The target is a glutaredoxin-dependent arsenate reductase from Bacteroidota. Its binding site is a stretch of helices and loops in which a hydrophobic patch lies among polar and charged side chains.

Target sequence: MKIYHNPRCRKSRETLQILLDNNIEVDIVEYLKHPLTKKEIKNILKLLGISAKELVRKGEKLFKNLYKGQDFSEEEYVNILFLHPILIERPIVVKYNRAVLGRPPINVLALLDGK

The starting design is a 74-residue minibinder: SGAEAQAAAEEARQIRLEKEAVRLLRDLLNRDDPQVEAIVARIQEIVQDEDLPNEEFVRRMQEVLAAIRAVRAQ

Predicted structure:
Amino acid sequence: MKIYHNPRCRKSRETLQILLDNNIEVDIVEYLKHPLTKKEIKNILKLLGISAKELVRKGEKLFKNLYKGQDFSEEEYVNILFLHPILIERPIVVKYNRAVLGRPPINVLALLDGK
Amino acid sequence: SGAEAQAAAEEARQIRLEKEAVRLLRDLLNRDDPQVEAIVARIQEIVQDEDLPNEEFVRRMQEVLAAIRAVRAQ
């Protein structure tokens, strides 16, 4: 499994701990240090089954300062996530062709219950 | 206080530079262009550096704006 992880985020840490407690071998991707490509962001959105707009952390001061009061296309929201990795909602856990947001962290158990 | 007013003015100036950069990048971000990707990386480095003095933030962001304008002129 892969986790898109922010170690400064409590929910991201709690989600990782659930995976470790279940003896899962986890590839930890710190996306703030190693920014994602647009292709990777689009793949994450496809696996989550959500729009780019839904993945943006609109409550962040950065989003409000730069983008509040505007409406964007799907591709433009992908560009916003690409330009501003801090705006990507986290954690994201990927197992092969499935993904969940670890909000709440127990959502990751759906990936452990199999298919 | 004067220190609080100066900090607010500096923050406002930084936000204005960031707004201008994202405005100029908006249509360029649809390209698969290494120059645009390099510019994005420079912005991320500047914005994420919490210890960067305001004058250095301003100088580096002005260089980024010039780089964006050069790409747009191509």

The site includes target Leu62, Leu66, Phe82, Leu83 and Pro85, along with Lys38, Lys61, Asn65, Glu75, Glu76 and Asn79, all in helices. Target loops add Arg8, Leu32, Pro35, Phe72 and His84.

Every structure and binding effect described here is computed, not measured. Substitutions are always in the binder, and each mutant is compared with the parent sequence, meaning the best design up to that point.

## Mutant 1

Problem: What does p.Gln44Phe, in helix 2, do to binding?

Solution: Predicted affinity falls. Binder Gln44 hydrogen-bonds to the backbone of target Phe82 and Leu83 and rests against Pro85. Phenylalanine keeps the proline contact and reaches target Leu32, Lys33 and Pro35, but the extra packing apparently cannot repay the lost hydrogen bonds.

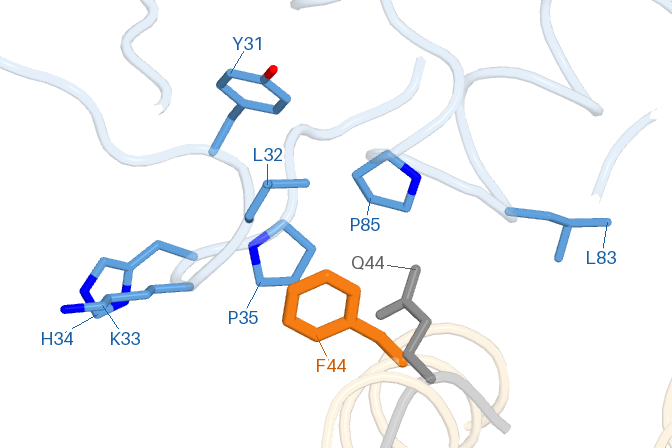
The p.Gln44Phe site, with the old side chain in gray, the new one in orange, and target residues including Leu32, Pro35 and Pro85 in blue. The close-ups each come from a single predicted structure, whose polar contacts are dashed; some don't hold up in repeat predictions, and the text doesn't count them.

## Mutant 2

Problem: How does p.Val40Arg, also in helix 2, fare?

Solution: It is computed to be strongly unfavorable. Binder Val40 sits against target Phe82 and Leu83, and with arginine the binder cannot be placed reliably. A long, charged side chain probably suits this hydrophobic patch poorly.

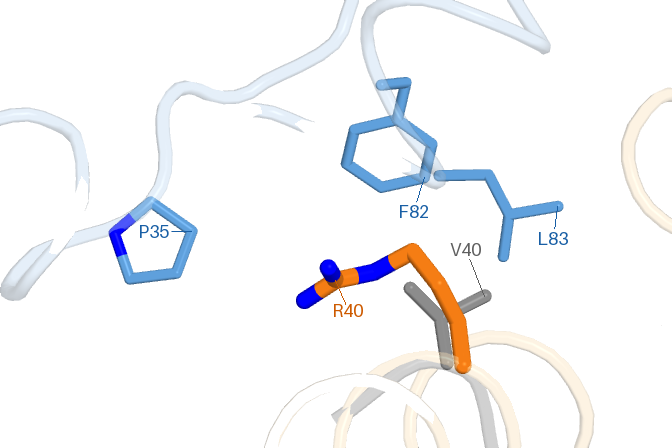
A close-up of p.Val40Arg with target Pro35, Phe82 and Leu83.

## Mutant 3

Problem: What follows from p.Gln44Gly?

Solution: A large loss is predicted, and no dependable complex emerges. Glycine has no side chain to reach the backbone of target Phe82 and Leu83 or to cover Pro85. Its flexibility may also loosen helix 2.

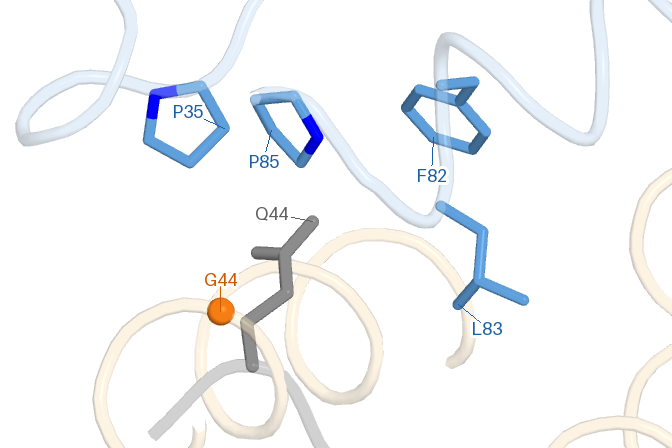
The p.Gln44Gly substitution beside target Phe82, Leu83 and Pro85.

## Mutant 4

Problem: In helix 1, what is the effect of p.Ile15Ser?

Solution: It is predicted to diminish binding sharply. Binder Ile15 leans on target Asn65, whereas the serine mutant has no convincing bound arrangement. Although asparagine is polar, it seems to benefit from the broad surface of isoleucine, which a small hydroxyl side chain cannot supply.

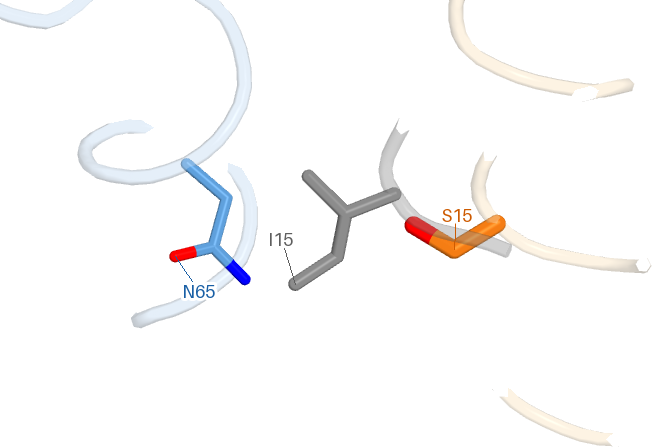
Target Asn65 next to p.Ile15Ser.

## Mutant 5

Problem: What happens when helix 1 carries both p.Val22Ala and p.Arg26Gln?

Solution: Predicted affinity is about unchanged, and the parent sequence stays. Binder Val22 lies against target Leu83, which alanine only grazes. Gln26 gives up arginine's packing with target Phe72 and its salt bridge to Glu76. Elsewhere, binder Gln44 loses its hydrogen bond to target Leu83, while binder Glu50 gains a salt bridge to target Arg8 that may offset these losses.

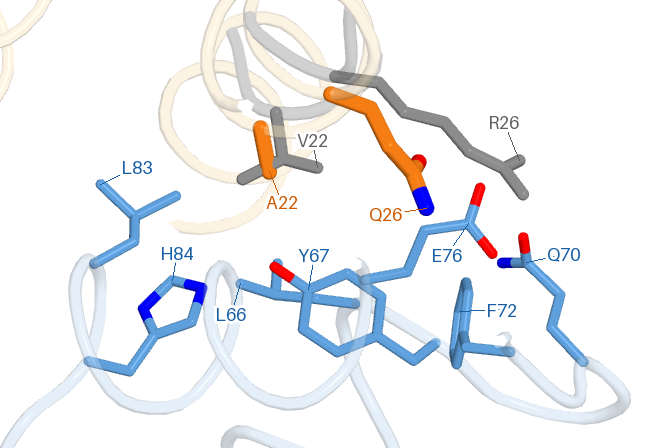
The p.Val22Ala and p.Arg26Gln pair with target Tyr67, Phe72, Glu76 and Leu83.

## Mutant 6

Problem: How does the design respond to p.Leu25Arg in helix 1?

Solution: Predicted affinity falls steeply. Binder Leu25 only brushes target Leu83, yet arginine leaves the binding mode uncertain. So light a contact does not explain the result, though a charge may be hard to accommodate near the hydrophobic patch or between the binder's helices.

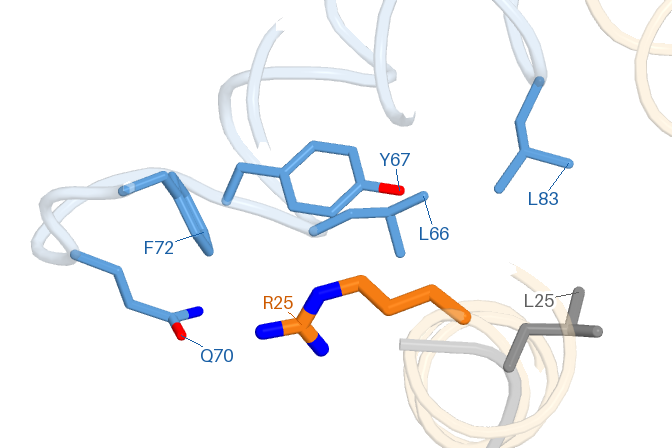
A view of p.Leu25Arg among target Leu66, Tyr67, Phe72 and Leu83.

## Mutant 7

Problem: What comes of pairing p.Glu11Leu in helix 1 with p.Gln44Glu in helix 2?

Solution: The pair is computed to be highly unfavorable, with no trustworthy complex. Leucine cannot keep the salt bridge from binder Glu11 to target Lys61. Glutamate, unlike glutamine, cannot donate hydrogen bonds to the backbone of target Phe82 and Leu83. Either substitution, or both, could be responsible.

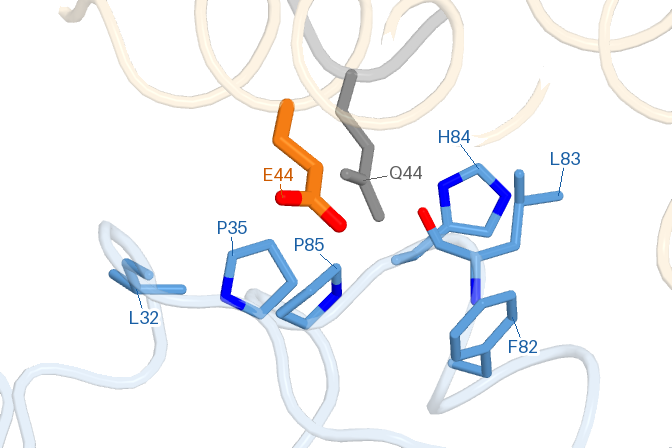
The p.Gln44Glu site with target Phe82, Leu83, His84 and Pro85.

## Mutant 8

Problem: What does p.Asn30Phe do at the end of helix 1?

Solution: It brings a large predicted gain and enters the parent sequence. Binder Asn30 touches target Glu75 and hydrogen-bonds to Asn79. The ring gives up that bond and lies across target Glu75 and Glu76, plausibly covering their nonpolar stems. Binder Val22 loses its packing with target Leu83, but binder Gln48 gains a hydrogen bond to the backbone of target Leu32, and binder Glu50 pairs with target Arg8.

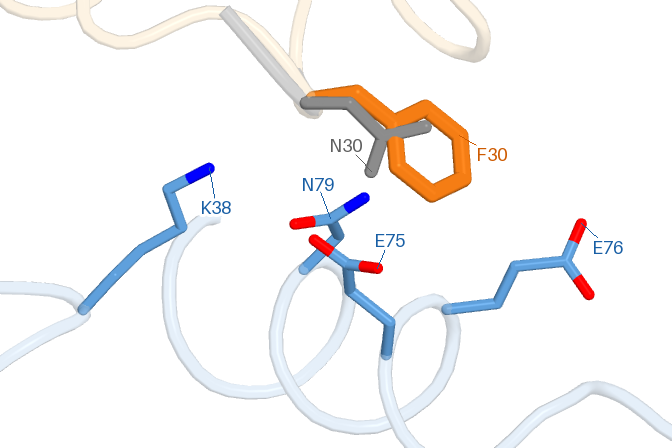
Target Lys38, Glu75, Glu76 and Asn79 around p.Asn30Phe.

## Mutant 9

Problem: How do p.Glu18Phe in helix 1 and p.Arg31Tyr in the following loop perform together?

Solution: They are predicted to diminish binding greatly. Binder Glu18 skims target Leu62 and Leu66, while phenylalanine presses against Leu62 and His84. Either residue at binder position 31 hardly meets target Lys38. Binder Val22 regains target Leu83, but binder Ile15 loses target Asn65. The bulky ring may shift helix 1, although neither substitution is tested alone.

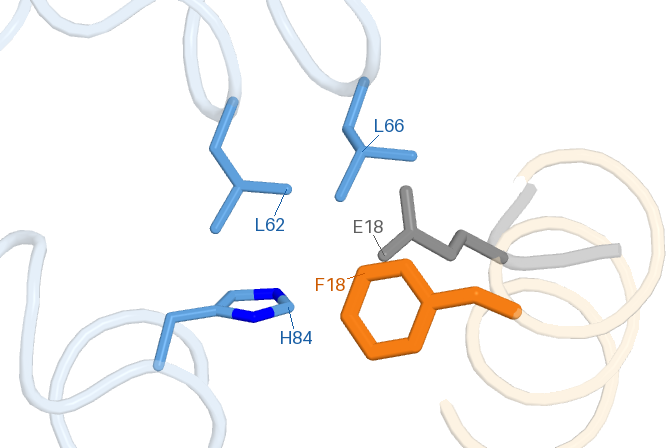
A close-up of p.Glu18Phe with target Leu62, Leu66 and His84.

## Mutant 10

Problem: What is the result of p.Val40Glu?

Solution: The predicted loss is large. Valine's packing with target Phe82 and Leu83 gives way to an unresolved binding mode. Since arginine fares similarly, this position probably needs a compact nonpolar side chain and rejects charge of either sign.

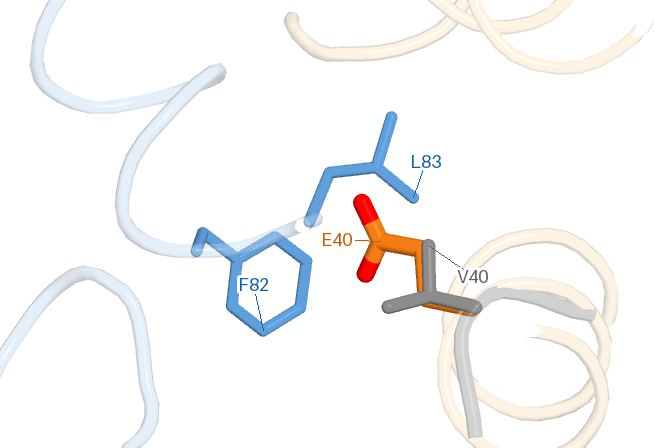
The p.Val40Glu mutant laid onto the earlier design's pose, beside target Phe82 and Leu83.

## Mutant 11

Problem: How does p.Leu25Ala compare with the parent sequence?

Solution: It is computed to be very unfavorable. In this parent sequence, binder Leu25 nestles against target Leu83, and with alanine the model finds no reliable placement. Taken with the arginine result, this suggests that hydrophobic bulk is needed here, for the interface, the binder's fold or both.

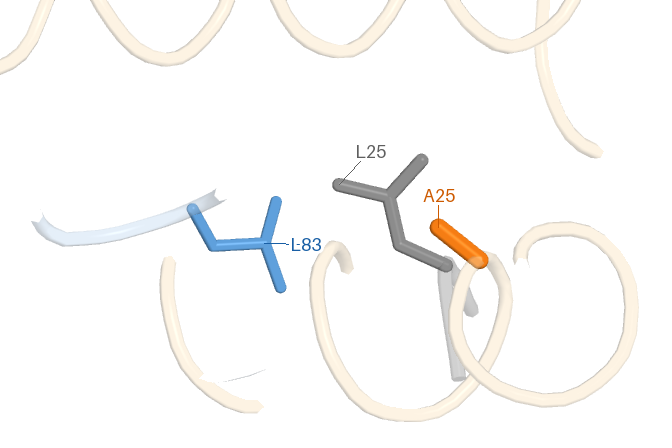
The p.Leu25Ala substitution opposite target Leu83.

## Mutant 12

Problem: What effect does p.Glu11Gln have?

Solution: It is computed to be roughly neutral and is not kept. Binder Glu11 forms a salt bridge with target Lys61, whereas glutamine makes no lasting contact. The bridge seems to add little, as is common for ion pairs exposed to water.

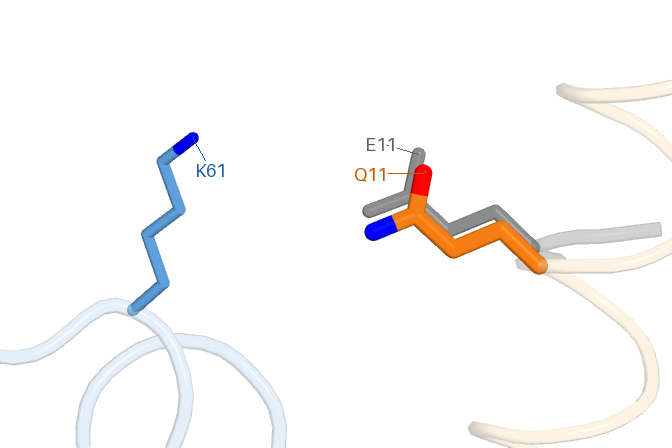
Target Lys61 alongside p.Glu11Gln.

## Mutant 13

Problem: What happens with p.Glu18Met in helix 1 plus p.Glu37Asp in helix 2?

Solution: Predicted affinity rises, and both are carried forward. Binder Met18 settles onto target Leu66, which glutamate only skims, while binder Lys19 loses its packing there. Binder position 37 stays at the fringe of target Phe82, and binder Arg31 gains a backbone hydrogen bond to target Lys38. Flexible, nonpolar methionine is a natural partner for leucine, but its effect cannot be separated from that of aspartate.

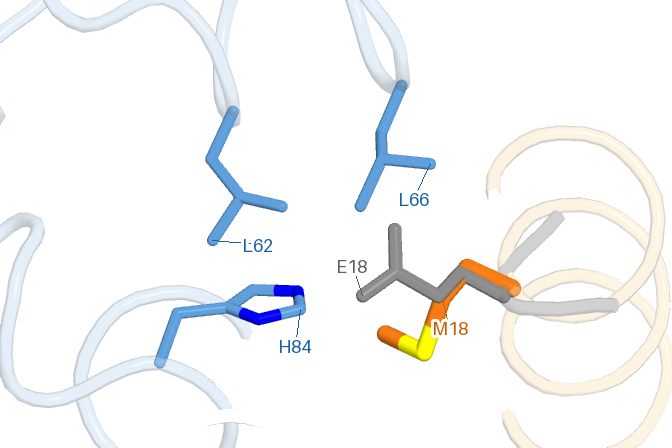
A view of p.Glu18Met with target Leu62, Leu66 and His84.

## Mutant 14

Problem: How does p.Gln44Arg fare?

Solution: It is predicted to boost binding and joins the parent sequence. Like glutamine, arginine lies against target Pro35 and Pro85 and hydrogen-bonds to the Phe82 backbone, so its own contacts do not explain the gain. Elsewhere, binder Arg26 picks up target Phe72, binder Leu29 moves from target Phe82 to Leu83, and binder Arg31 loses its bond to target Lys38. A subtle reseating of the interface may be responsible.

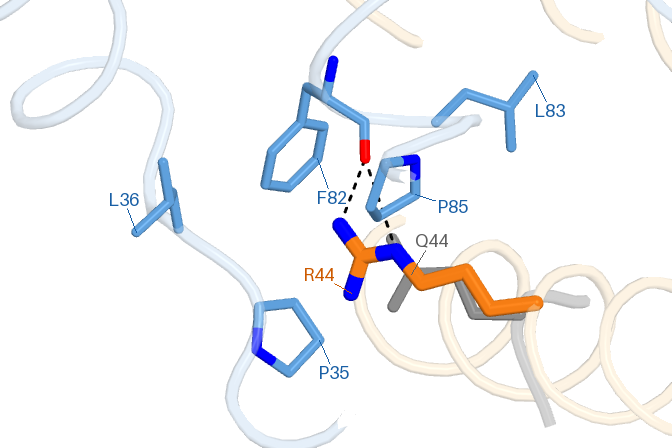
The p.Gln44Arg site with target Pro35, Phe82 and Pro85.

## Mutant 15

Problem: What follows from p.Phe30Arg in helix 1 together with p.Glu50Pro in a loop?

Solution: Predicted affinity falls sharply. Binder Phe30 covers target Glu75 and Glu76, whereas arginine makes only glancing contact with Lys38 and Glu75, despite a charge that complements the glutamates. Proline removes the salt bridge to target Arg8, and binder Leu25 and Leu29 both lose target Leu83. The cost cannot be assigned to either substitution alone.

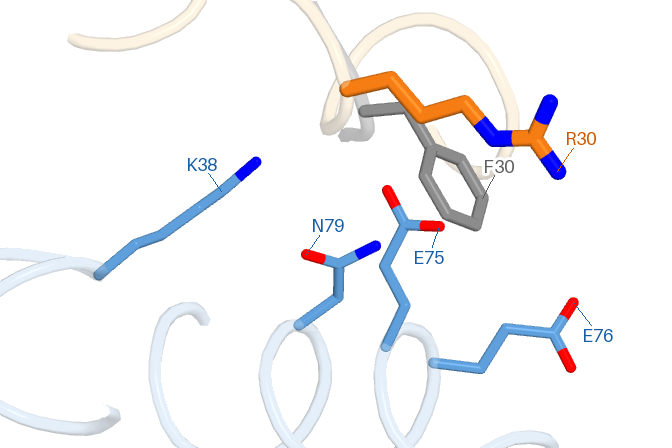
A close-up of p.Phe30Arg with target Lys38, Glu75 and Glu76.

## Mutant 16

Problem: What is the combined effect of p.Met18Gln and p.Arg44Gln?

Solution: The result is a predicted loss. Binder Gln18 still meets target Leu66, and binder Gln44 keeps arginine's contacts while adding a hydrogen bond to the target Leu83 backbone. Among other shifts, binder Arg26 loses target Phe72 and binder Gln48 loses target Leu32. Undoing p.Gln44Arg could account for the result, so the role of position 18 remains open.

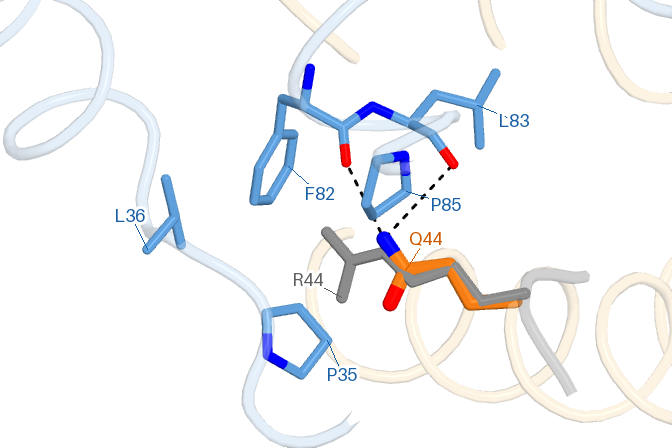
Target Pro35, Phe82, Leu83 and Pro85 around p.Arg44Gln.

## Mutant 17

Problem: In helix 2, what does p.Val47Gln do?

Solution: Predicted affinity holds about level, so valine stays. Binder Val47 scarcely reaches target Leu62, while glutamine rests on it and hydrogen-bonds to target His84. Binder Lys19 regains target Leu66, but binder Gln48 loses its bond to target Leu32. The gains and losses appear to cancel.

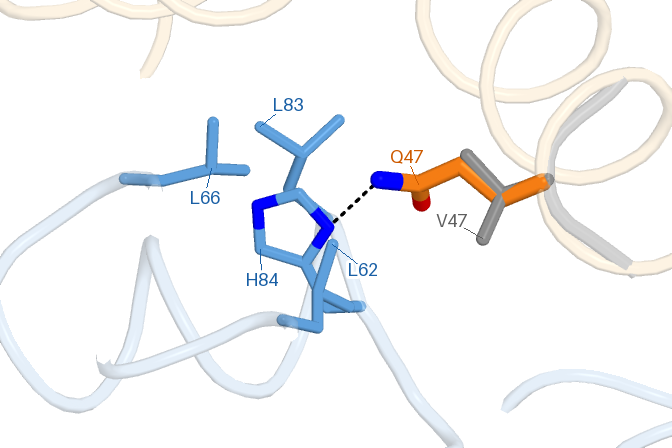
The p.Val47Gln substitution near target Leu62 and His84.

## Mutant 18

Problem: How does the design respond to p.Arg44Leu?

Solution: The substitution is computed to be unfavorable. Leucine still lies against target Pro35 and Pro85 but cannot hydrogen-bond to the Phe82 backbone. Some packing is gained elsewhere, yet binder Arg26 loses target Phe72 and binder Ile43 loses target Leu83. As with phenylalanine, nonpolar contact alone seems insufficient here.

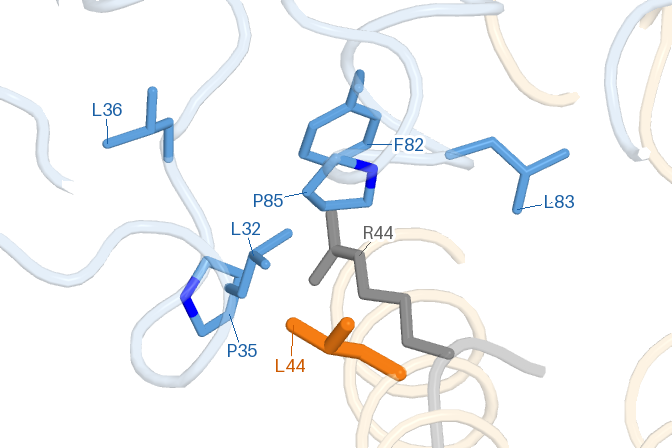
A view of p.Arg44Leu with target Pro35, Phe82 and Pro85.

## Mutant 19

Problem: What comes of p.Lys19Ser in helix 1?

Solution: A large loss is predicted. Binder Lys19 only grazes target Asn65 and Leu66. Serine instead hydrogen-bonds to target Asp21 and makes a backbone hydrogen bond with Asn22, both outside the usual site, and binder Glu11 loses target Lys61. The modelled binder has evidently moved, though lysine's light contacts do not explain why.

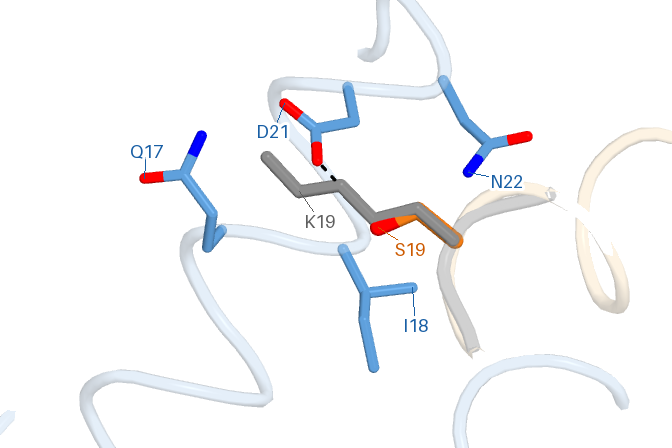
The p.Lys19Ser site, with the old binder laid onto the new pose, beside target Gln17, Ile18, Asp21 and Asn22.

## The resulting design

The best design overall is mutant 14, which carries p.Glu18Met, p.Asn30Phe, p.Glu37Asp and p.Gln44Arg. It shows a large predicted gain over the start, and its interface is modelled with confidence.

Final sequence: SGAEAQAAAEEARQIRLMKEAVRLLRDLLFRDDPQVDAIVARIREIVQDEDLPNEEFVRRMQEVLAAIRAVRAQ

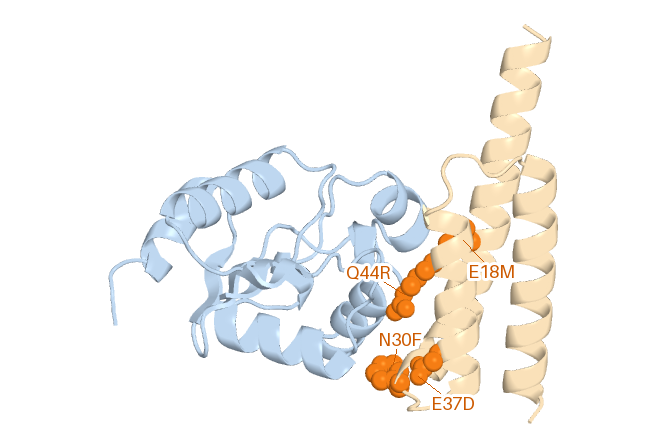
The whole final complex, with the target in pale blue, the binder in pale orange, and side chains that differ from the start as orange spheres.

## What this target wants

The predictions favor a hydrophobic center, with binder Leu25, Leu29, Val40 and Ile43 gathered on target Leu83, and Val40 also on Phe82. Beside it, they favor an aromatic ring at binder position 30, lying across target Glu75 and Glu76. Binder position 44 does best with a long hydrogen-bond donor that spans target Pro35 and Pro85 and reaches the Phe82 backbone, with arginine ahead of glutamine. In helix 1, the predictions support keeping Ile15 against target Asn65 and retaining Lys19. Binder Met18 fits target Leu66, although it is favored only as part of a pair.

The changes to avoid are a charge at binder position 40, a charged or small residue at 25, serine at 15 or 19, and glycine or a purely nonpolar side chain at 44. Some polar contacts appear to matter less: losing the salt bridge to target Lys61 or adding a hydrogen bond to target His84 leaves predicted affinity much the same.